User: The target is EspC, an excreted type VII (ESX) virulence factor from Micromonosporaceae.

Target sequence: MPFAEDYEAAATVLDAAAQMTGTLMEPARAAIGTGSMIGGQLTNIVTDELDAAAAILDQVATELTQLAVTCRERAETCREAVAAERDYTAAYEEYRTELRDRQERPEPGDPPVAPQPPPAPPSWANH

Starting minibinder: PKSPTSISIIDAIDIFSARIKKIDDDEMAVKYFTRFFERLIDRFEKRAEKRKDKDKKYRKPFIKIFEIIIQDILKITNVKKEVLKLMAS

Predicted starting complex, target first:
Amino acid sequence: MPFAEDYEAAATVLDAAAQMTGTLMEPARAAIGTGSMIGGQLTNIVTDELDAAAAILDQVATELTQLAVTCRERAETCREAVAAERDYTAAYEEYRTELRDRQERPEPGDPPVAPQPPPAPPSWANH
Amino acid sequence: PKSPTSISIIDAIDIFSARIKKIDDDEMAVKYFTRFFERLIDRFEKRAEKRKDKDKKYRKPFIKIFEIIIQDILKITNVKKEVLKLMAS
Repeated sequence: MPFAEDYEAAATVLDAAAQMTGTLMEPARAAIGTGSMIGGQLTNIVTDELDAAAAILDQVATELTQLAVTCRERAETCREAVAAERDYTAAYEEYRTELRDRQERPEPGDPPVAPQPPPAPPSWANH
Repeated sequence: PKSPTSISIIDAIDIFSARIKKIDDDEMAVKYFTRFFERLIDRFEKRAEKRKDKDKKYRKPFIKIFEIIIQDILKITNVKKEVLKLMAS
């Protein structure tokens, strides 16, 4: 079960992959430039195919970026779960302390109310 | 390994096409890059038929193009696969 930093690292490598996808055809275009000018028809055909591939790669880059956004949202949910558990633990310790102090009073009054635990986080959110 | 001395551009594209088909990845990337390289194979076969002796001059640049594209596509696919595996764990 991943922690927030695992999801942040995933988002970072996905964004890097999306940037790489956007430049994937550049070495191919450079190799065609000076070294392949014989037969302008061949150059045009290869350039047209590279343009078509680049358009498809733009869609792949978008998908990778969208997945990175999802990973960052998961990281935030993990951090929220950690904070909620920490706050609950502190509240529960205060409740236990009041129970002990109440036992030592000659007139204890109303018992303290136990804090409610936070909702369970999603199964993919380590906390 | 050394750069191939007898491999044609068509052989390089076939090797790349076979590698891209092994990627257990999302349909879009595999499908569209497979089609991209299949179209290049067709065009280079037609050019090689017409200009067999002139094709040698362009082998090295096109072999290098496909090597770079293969390596980068594999990296992109592996990154996506590893992240999806992380999200499922």

Advisor: All structures and effects discussed here come from computation, not experiment.

User: Take the starting binder as the template. Its Leu84 touches the target's Leu67, its Leu86 meets Pro2 and Asp6, and its Ser89 grazes Pro2. Do Leu84Phe, Leu86Ala and Ser89Tyr favour or disfavour binding?

Advisor: They strongly disfavour predicted binding, and no reliable complex emerges. Adding two rings while trimming a leucine may spoil the fit at the end of the binder's second helix.

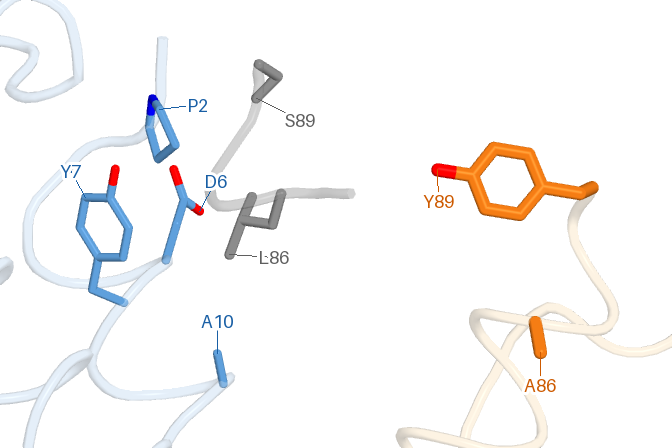
Leu86Ala and Ser89Tyr are overlaid on the template's pose near Pro2, Asp6 and Ala10, with old side chains gray, new ones orange and target residues blue. Here and below, any dashes link polar atoms that lie close in one sampled model; the text counts only contacts that most of the models share.

User: Would Phe36Ile, Leu40Ile and Val83Met give me a better binder? Only Val83 has steady contacts, with the target's Ala10, Leu14 and Leu67.

Advisor: No, a worse one is predicted, with its placement uncertain. Methionine may be too long for valine's niche, though the other replacements could also matter.

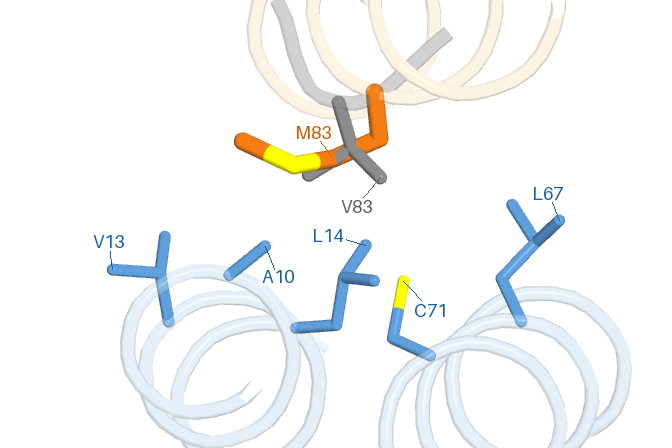
Val83Met is shown with the target's Ala10, Leu14 and Leu67.

User: How does a design with Met28Thr, Phe33Ile and Pro61Leu compare with the template? None of the original residues touches the target consistently.

Advisor: Its predicted affinity falls short, and its docking is unresolved. The contacts offer no explanation.

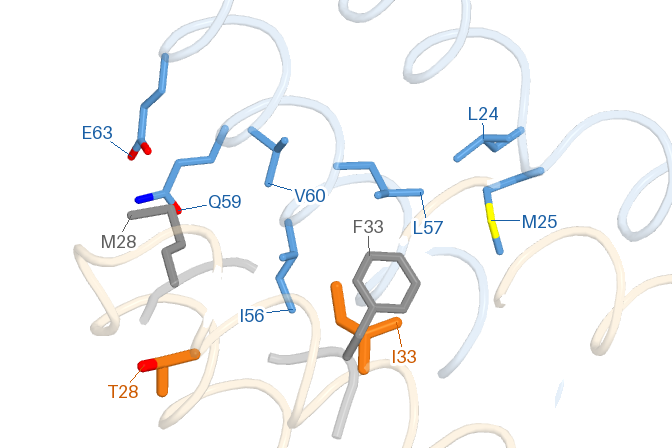
Phe33Ile and Met28Thr appear near the target's Leu24, Met25 and Ile56.

User: Does the binder hold on more tightly with Tyr58Glu, Pro61Trp and Met87Tyr? Tyr58 meets the target's Ser36, and Pro61 has no regular partner. Met87 lies against the target's Leu67, Cys71 and Arg74, with a backbone hydrogen bond to that arginine.

Advisor: Seemingly not; its modelled grip loosens greatly, leaving no dependable arrangement. A rigid tyrosine may fit poorly where flexible methionine reaches several partners.

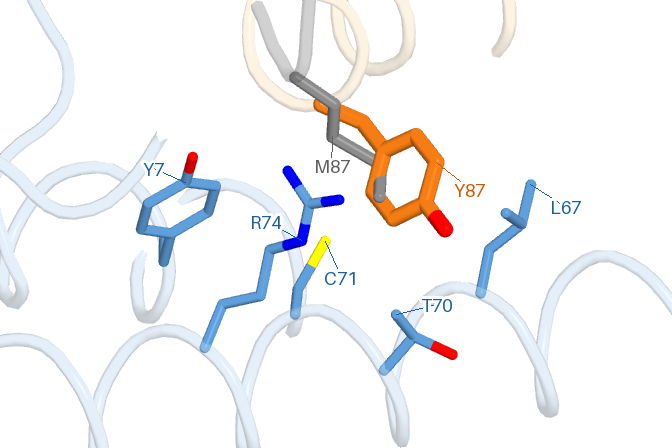
Met87Tyr is drawn with the target's Leu67, Cys71 and Arg74.

User: Should Tyr58Val, Val83Leu and Met87Gln count as a gain of binding? The old residues meet the target at Ser36, around Leu14 and around Cys71, respectively.

Advisor: No, a large loss is predicted, without a trustworthy complex. Glutamine brings a polar amide to a largely nonpolar patch, and leucine may crowd the neighbouring site.

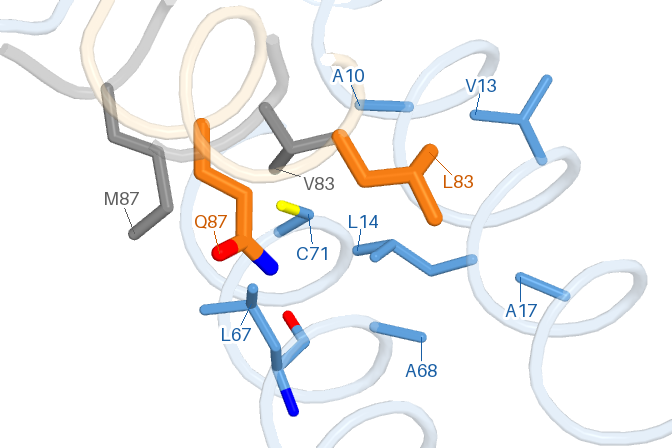
Met87Gln and Val83Leu are overlaid on the template's pose beside the target's Leu14, Leu67 and Cys71.

User: Is a design with Phe36Ser, Leu84Phe and Ser89Asn predicted to be better? Phe36 has no lasting contact, Leu84 meets the target's Leu67, and Ser89 brushes its Pro2.

Advisor: No, it is predicted worse, with no clear binding position. Both designs containing Leu84Phe lose ground, so the ring may be awkward beside the target's Leu67, but it never appears alone.

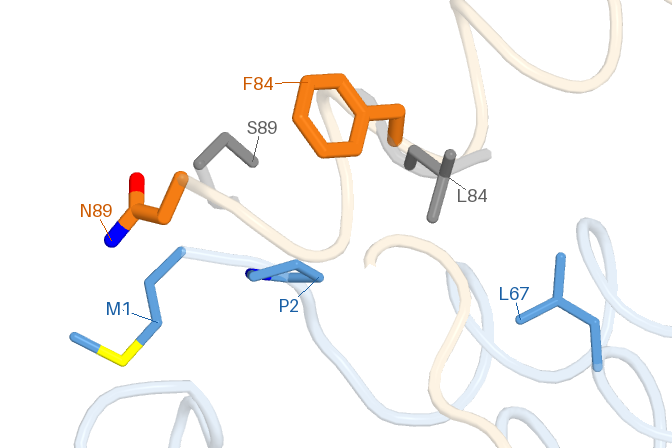
Ser89Asn and Leu84Phe are shown with the target's Met1, Pro2 and Leu67.

User: Comment on Ile69Thr, Leu86Trp and Met87Asp. Ile69 rests against the target's Met25, Leu86 against its Pro2 and Asp6, and Met87 against its Leu67, Cys71 and Arg74.

Advisor: They heavily disfavour computed binding, and the complex is poorly defined. Aspartate could in principle pair with the target's Arg74, but burying a charge is costly, and it cannot reproduce methionine's nonpolar reach.

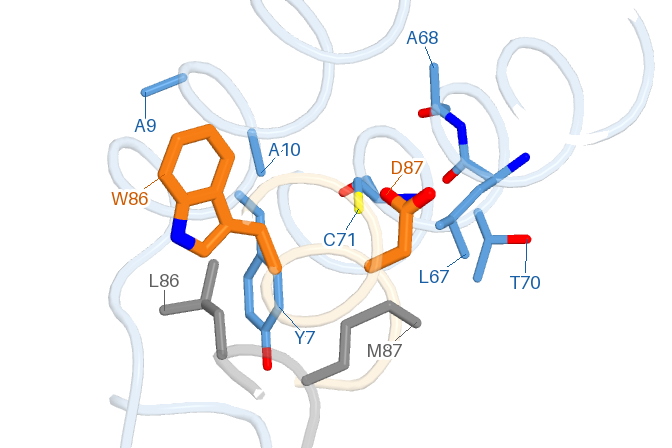
Leu86Trp and Met87Asp are overlaid on the template's pose near the target's Tyr7, Ala10 and Leu67.

User: Would Phe62Leu, Val79Ile and Leu86Ala be an improvement? On the target, Phe62 touches Val46, Val79 touches Val13, Leu14 and Ala17, and Leu86 touches Pro2 and Asp6.

Advisor: No, the prediction is a weaker binder that finds no convincing placement. All three stay nonpolar, which suggests that shape matters too. Leu86Ala again accompanies a loss, perhaps because alanine is too short to reach the target's Pro2.

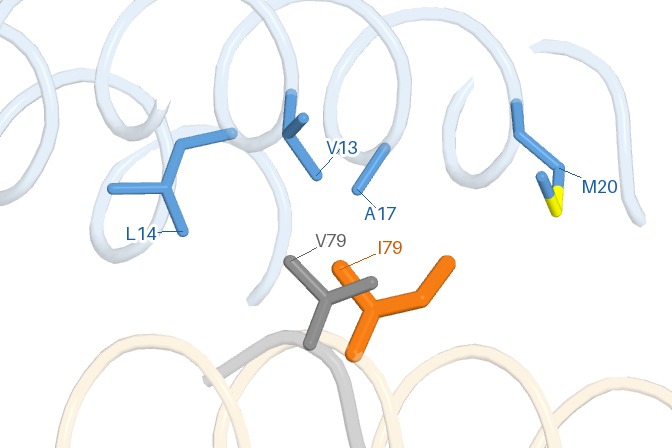
Val79Ile appears beside the target's Val13, Leu14 and Ala17.

User: How do Phe33Ile, Arg43Asp and Ile69Asp compare with the template? Phe33 lacks a steady partner, Arg43 forms a salt bridge with the target's Glu49, and Ile69 meets its Met25.

Advisor: They fall far short in predicted affinity, with no credible docking. One aspartate probably turns attraction to the target's Glu49 into repulsion, while the other puts a charge beside its nonpolar Met25.

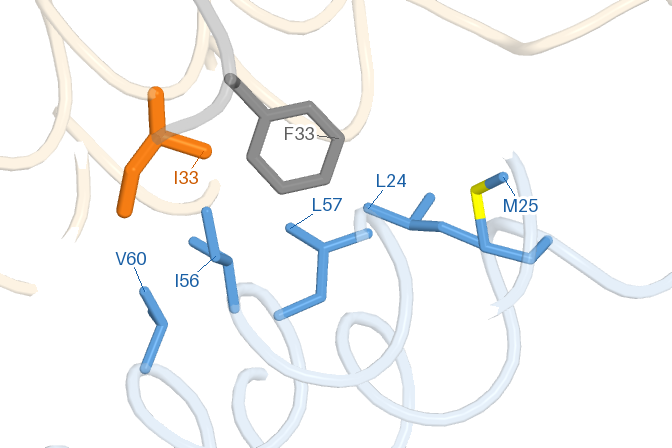
Phe33Ile is drawn near the target's Leu24, Met25 and Ile56.

User: Do Tyr32Phe, Leu86Phe and Met87Ile tighten the hold? Tyr32 makes no regular contact, while Leu86 and Met87 cover the target's Pro2, Asp6, Leu67, Cys71 and Arg74.

Advisor: Seemingly not; the predicted hold weakens and the orientation is uncertain. Isoleucine is shorter and branched, so it may miss surface that unbranched methionine covers.

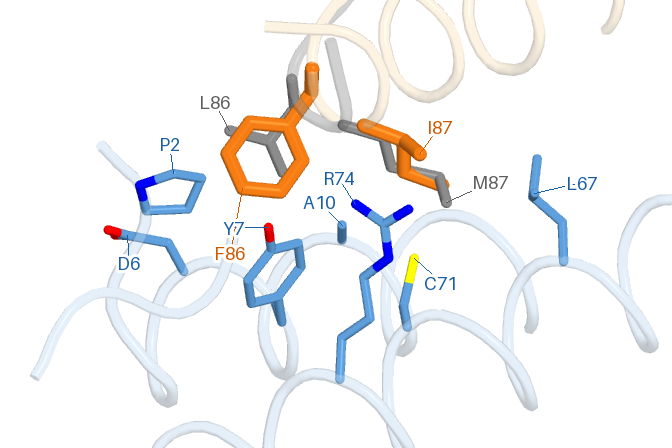
Met87Ile and Leu86Phe are shown with the target's Pro2, Asp6, Leu67 and Arg74.

User: Is Tyr58Trp with Ile65Tyr and Lys80Leu a gain-of-binding design? Tyr58 touches the target's Ser36 and Ile65 its Ala28. Lys80 pairs with its Glu63 and leans on its Leu64.

Advisor: No, it is expected to lose binding, and its placement is unreliable. Leucine cannot keep the salt bridge, a plausible cost, although the two bulkier residues may contribute.

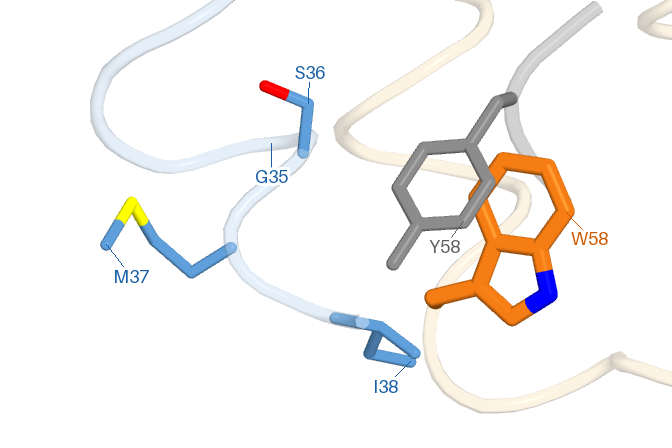
Tyr58Trp is overlaid on the template's pose beside the target's Ser36, Met37 and Ile38.

User: Are Arg59Phe, Ile69Ala and Ile73Phe predicted to make a better binder? Arg59 has no consistent contact, Ile69 meets the target's Met25, and Ile73 its Leu24.

Advisor: Yes, predicted better, so this becomes the template. The binder shifts, with Phe59 reaching the target's Leu42, Phe73 spanning its Leu24 and Leu57, and Ala69 just brushing its Leu24 and Met25. The binder's Phe44 also gains the target's Val46, and Phe62 gains its Ala28. The new rings probably cover more nonpolar surface while alanine makes room, though their shares cannot be separated.

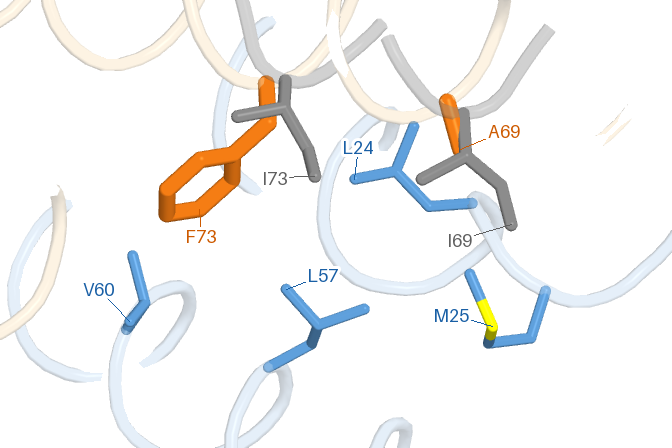
Ile73Phe and Ile69Ala appear with the target's Leu24, Met25, Leu57 and Val60.

User: On this template, do Leu84Met, Met87Lys and Ser89Leu favour binding? Leu84 touches the target's Leu67, Met87 its Leu67, Cys71 and Arg74, and Ser89 skims its Pro2.

Advisor: They sharply disfavour it in the prediction, which gives no dependable complex. Lysine is long and flexible like methionine, but its positive charge may be unwelcome beside the target's Arg74.

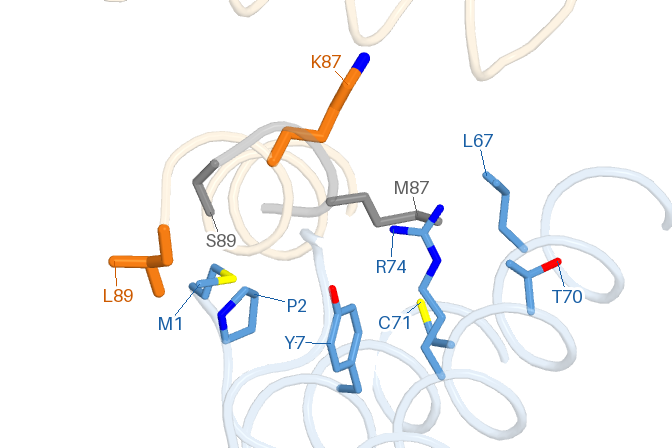
Met87Lys and Ser89Leu are drawn near the target's Pro2, Leu67 and Arg74.

User: Would Ile20Val, Phe62Met and Met87Phe give me a better binder? Ile20 has no steady partner. Phe62 now covers the target's Ala28, Ala31, Ile32 and Val46, and Met87 still meets its Leu67, Cys71 and Arg74.

Advisor: No, a worse one is predicted. Val20 stays out of contact, and Met62 keeps only the target's Ile32. Phe87 retains methionine's neighbours and adds Thr70, but lacks the backbone hydrogen bond. New contacts elsewhere, including binder Phe33 with target Ile56, apparently do not compensate.

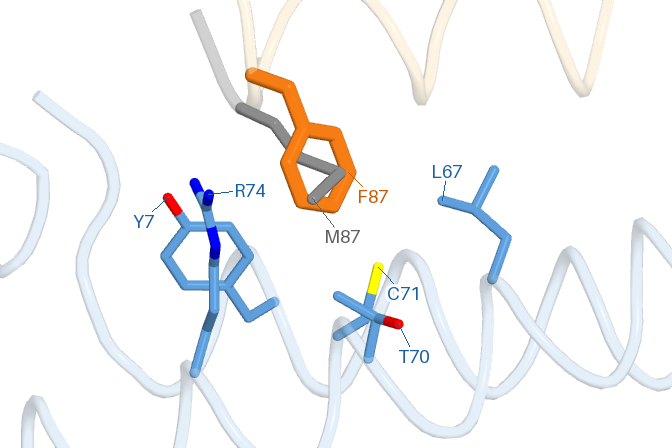
Met87Phe is shown with the target's Leu67, Thr70, Cys71 and Arg74.

User: How do Asp26Gln, Asp72Arg and Val83Ile compare with the template? Asp26 makes no lasting contact, Asp72 touches the target's Leu24, and Val83 its Ala10, Leu14 and Leu67.

Advisor: They fall short in computed affinity. Gln26 finds no partner, and Arg72 still meets the target's Leu24. Ile83 keeps Ala10 and Leu14 but trades Leu67 for Val13, so it may bridge the target's helices less well. The charge reversal at binder position 72 could also matter.

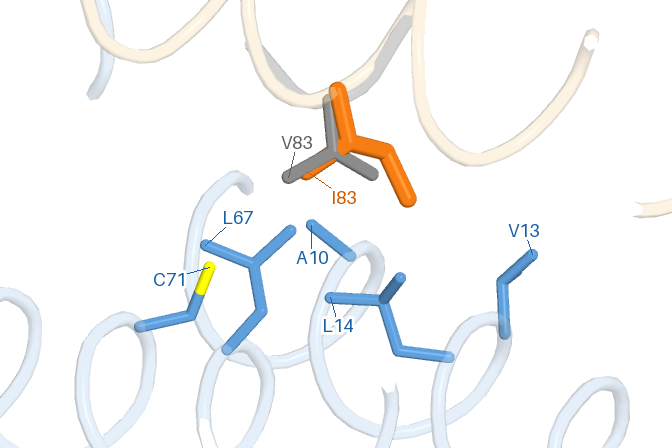
Val83Ile appears beside the target's Ala10, Val13, Leu14 and Leu67.

User: Does the binder grip more tightly with Phe62Ile, Ala69Asn and Val83Trp? On the target, Phe62 covers Ala28, Ala31, Ile32 and Val46, Ala69 grazes Leu24 and Met25, and Val83 meets Ala10, Leu14 and Leu67.

Advisor: Seemingly not; the modelled grip is far looser, with no well-defined complex. Tryptophan probably overfills a site where every larger residue has accompanied a loss, and asparagine brings polarity to a nonpolar patch.

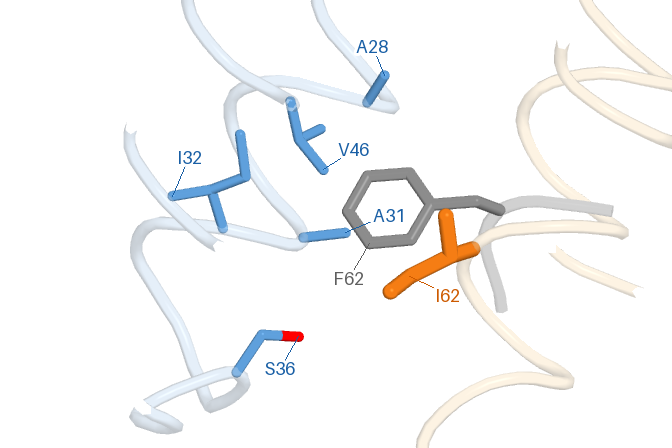
Phe62Ile is overlaid on the template's pose near the target's Ala28, Ile32 and Val46.

User: Should Phe36His, Arg47His and Phe62Ile be considered a gain of binding? In the template, Phe36 touches the target's Ala53, Arg47 only skims its Leu42, and Phe62 covers its Ala28, Ala31, Ile32 and Val46.

Advisor: Yes, a large gain is predicted, making this the template. His36 hydrogen-bonds to the target's Glu49 and rests against its Ala52 and Ala53. His47 only brushes the target's Met37, and Ile62 its Ala31, Ile32 and Ser36.

The binder shifts again. Its Phe33 gains the target's Met25 and Ala53, and its Phe37 gains Leu50, while its Tyr58 and Phe66 lose Ile38 and Leu50, respectively. The hydrogen bond and closer seating of the first helix may together explain the gain. Phe62Ile also appears in the previous design, so its companions seem decisive.

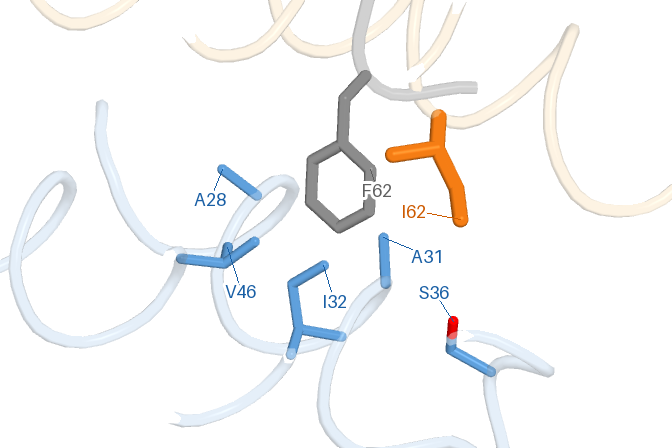
Phe62Ile is drawn with the target's Ala31, Ile32, Ser36 and Val46.

User: Is a design with Asp14Ala, Tyr32Arg and Tyr58Gln predicted to be better? Asp14 has no regular contact, Tyr32 grazes the target's Ile56, and Tyr58 lies against its Met37.

Advisor: No, it is predicted comparable, and the template stays. Ala14 finds no partner, Arg32 settles against the target's Ile56, and Gln58 loses Met37. These changes may cancel, or each may matter little.

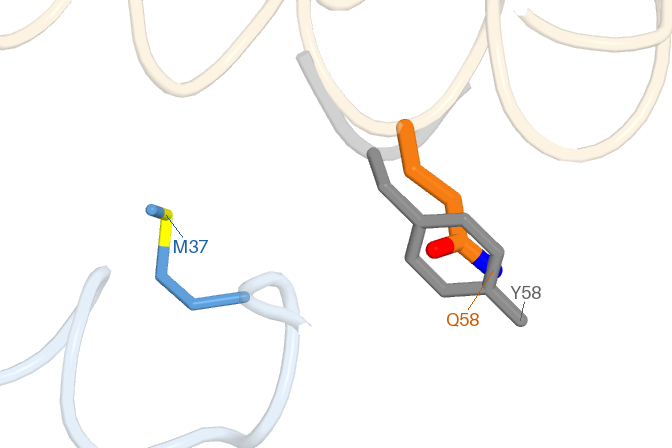
Tyr58Gln is shown beside the target's Met37.

User: Which design is best overall, and what does this target want?

Advisor: The best carries Phe36His, Arg47His, Arg59Phe, Phe62Ile, Ile69Ala and Ile73Phe. It is predicted to bind far better than the start, with a confidently modelled interface.

Its sequence is: PKSPTSISIIDAIDIFSARIKKIDDDEMAVKYFTRHFERLIDRFEKHAEKRKDKDKKYFKPIIKIFEIAIQDFLKITNVKKEVLKLMAS

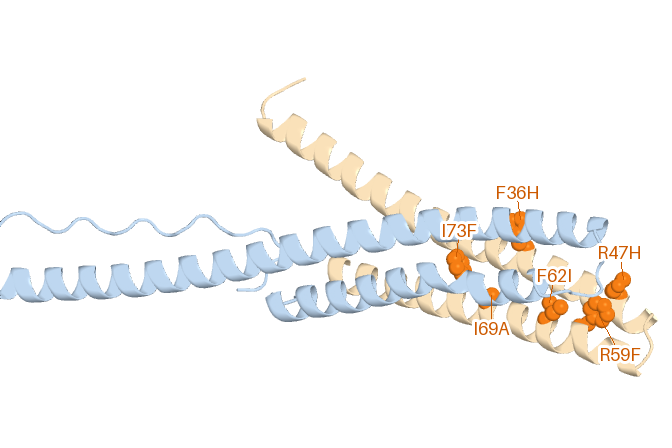
The whole final complex shows the target in pale blue, the binder in pale orange and side chains that differ from the start as orange spheres.

The predictions favour two helices laid along a mostly nonpolar surface, though grouped replacements leave individual preferences inferred. On the binder's first helix, Phe33, Phe37, Leu40 and Phe44 cover the target's Met25, Ile32, Val46, Leu50 and Ala53. On the second, they favour aromatic Phe59, now against the target's Ile38, and Phe73, now against its Leu57 and Val60, together with small Ala69. Farther along, the binder's Ile76, Val79, Val83, Leu84 and Leu86 supply aliphatic contacts. Position 83 seems to need a compact side chain, and position 87 a flexible, nonpolar one such as methionine.

Polar groups appear useful where they have partners: binder His36 with target Glu49, and binder Lys80 with target Glu63. The binder's Asp26 sits near that same glutamate, a possible remaining repulsion. The predictions argue against extra bulk at binder position 83, polar residues at 69, charges or rings at 87, and an acid at 43.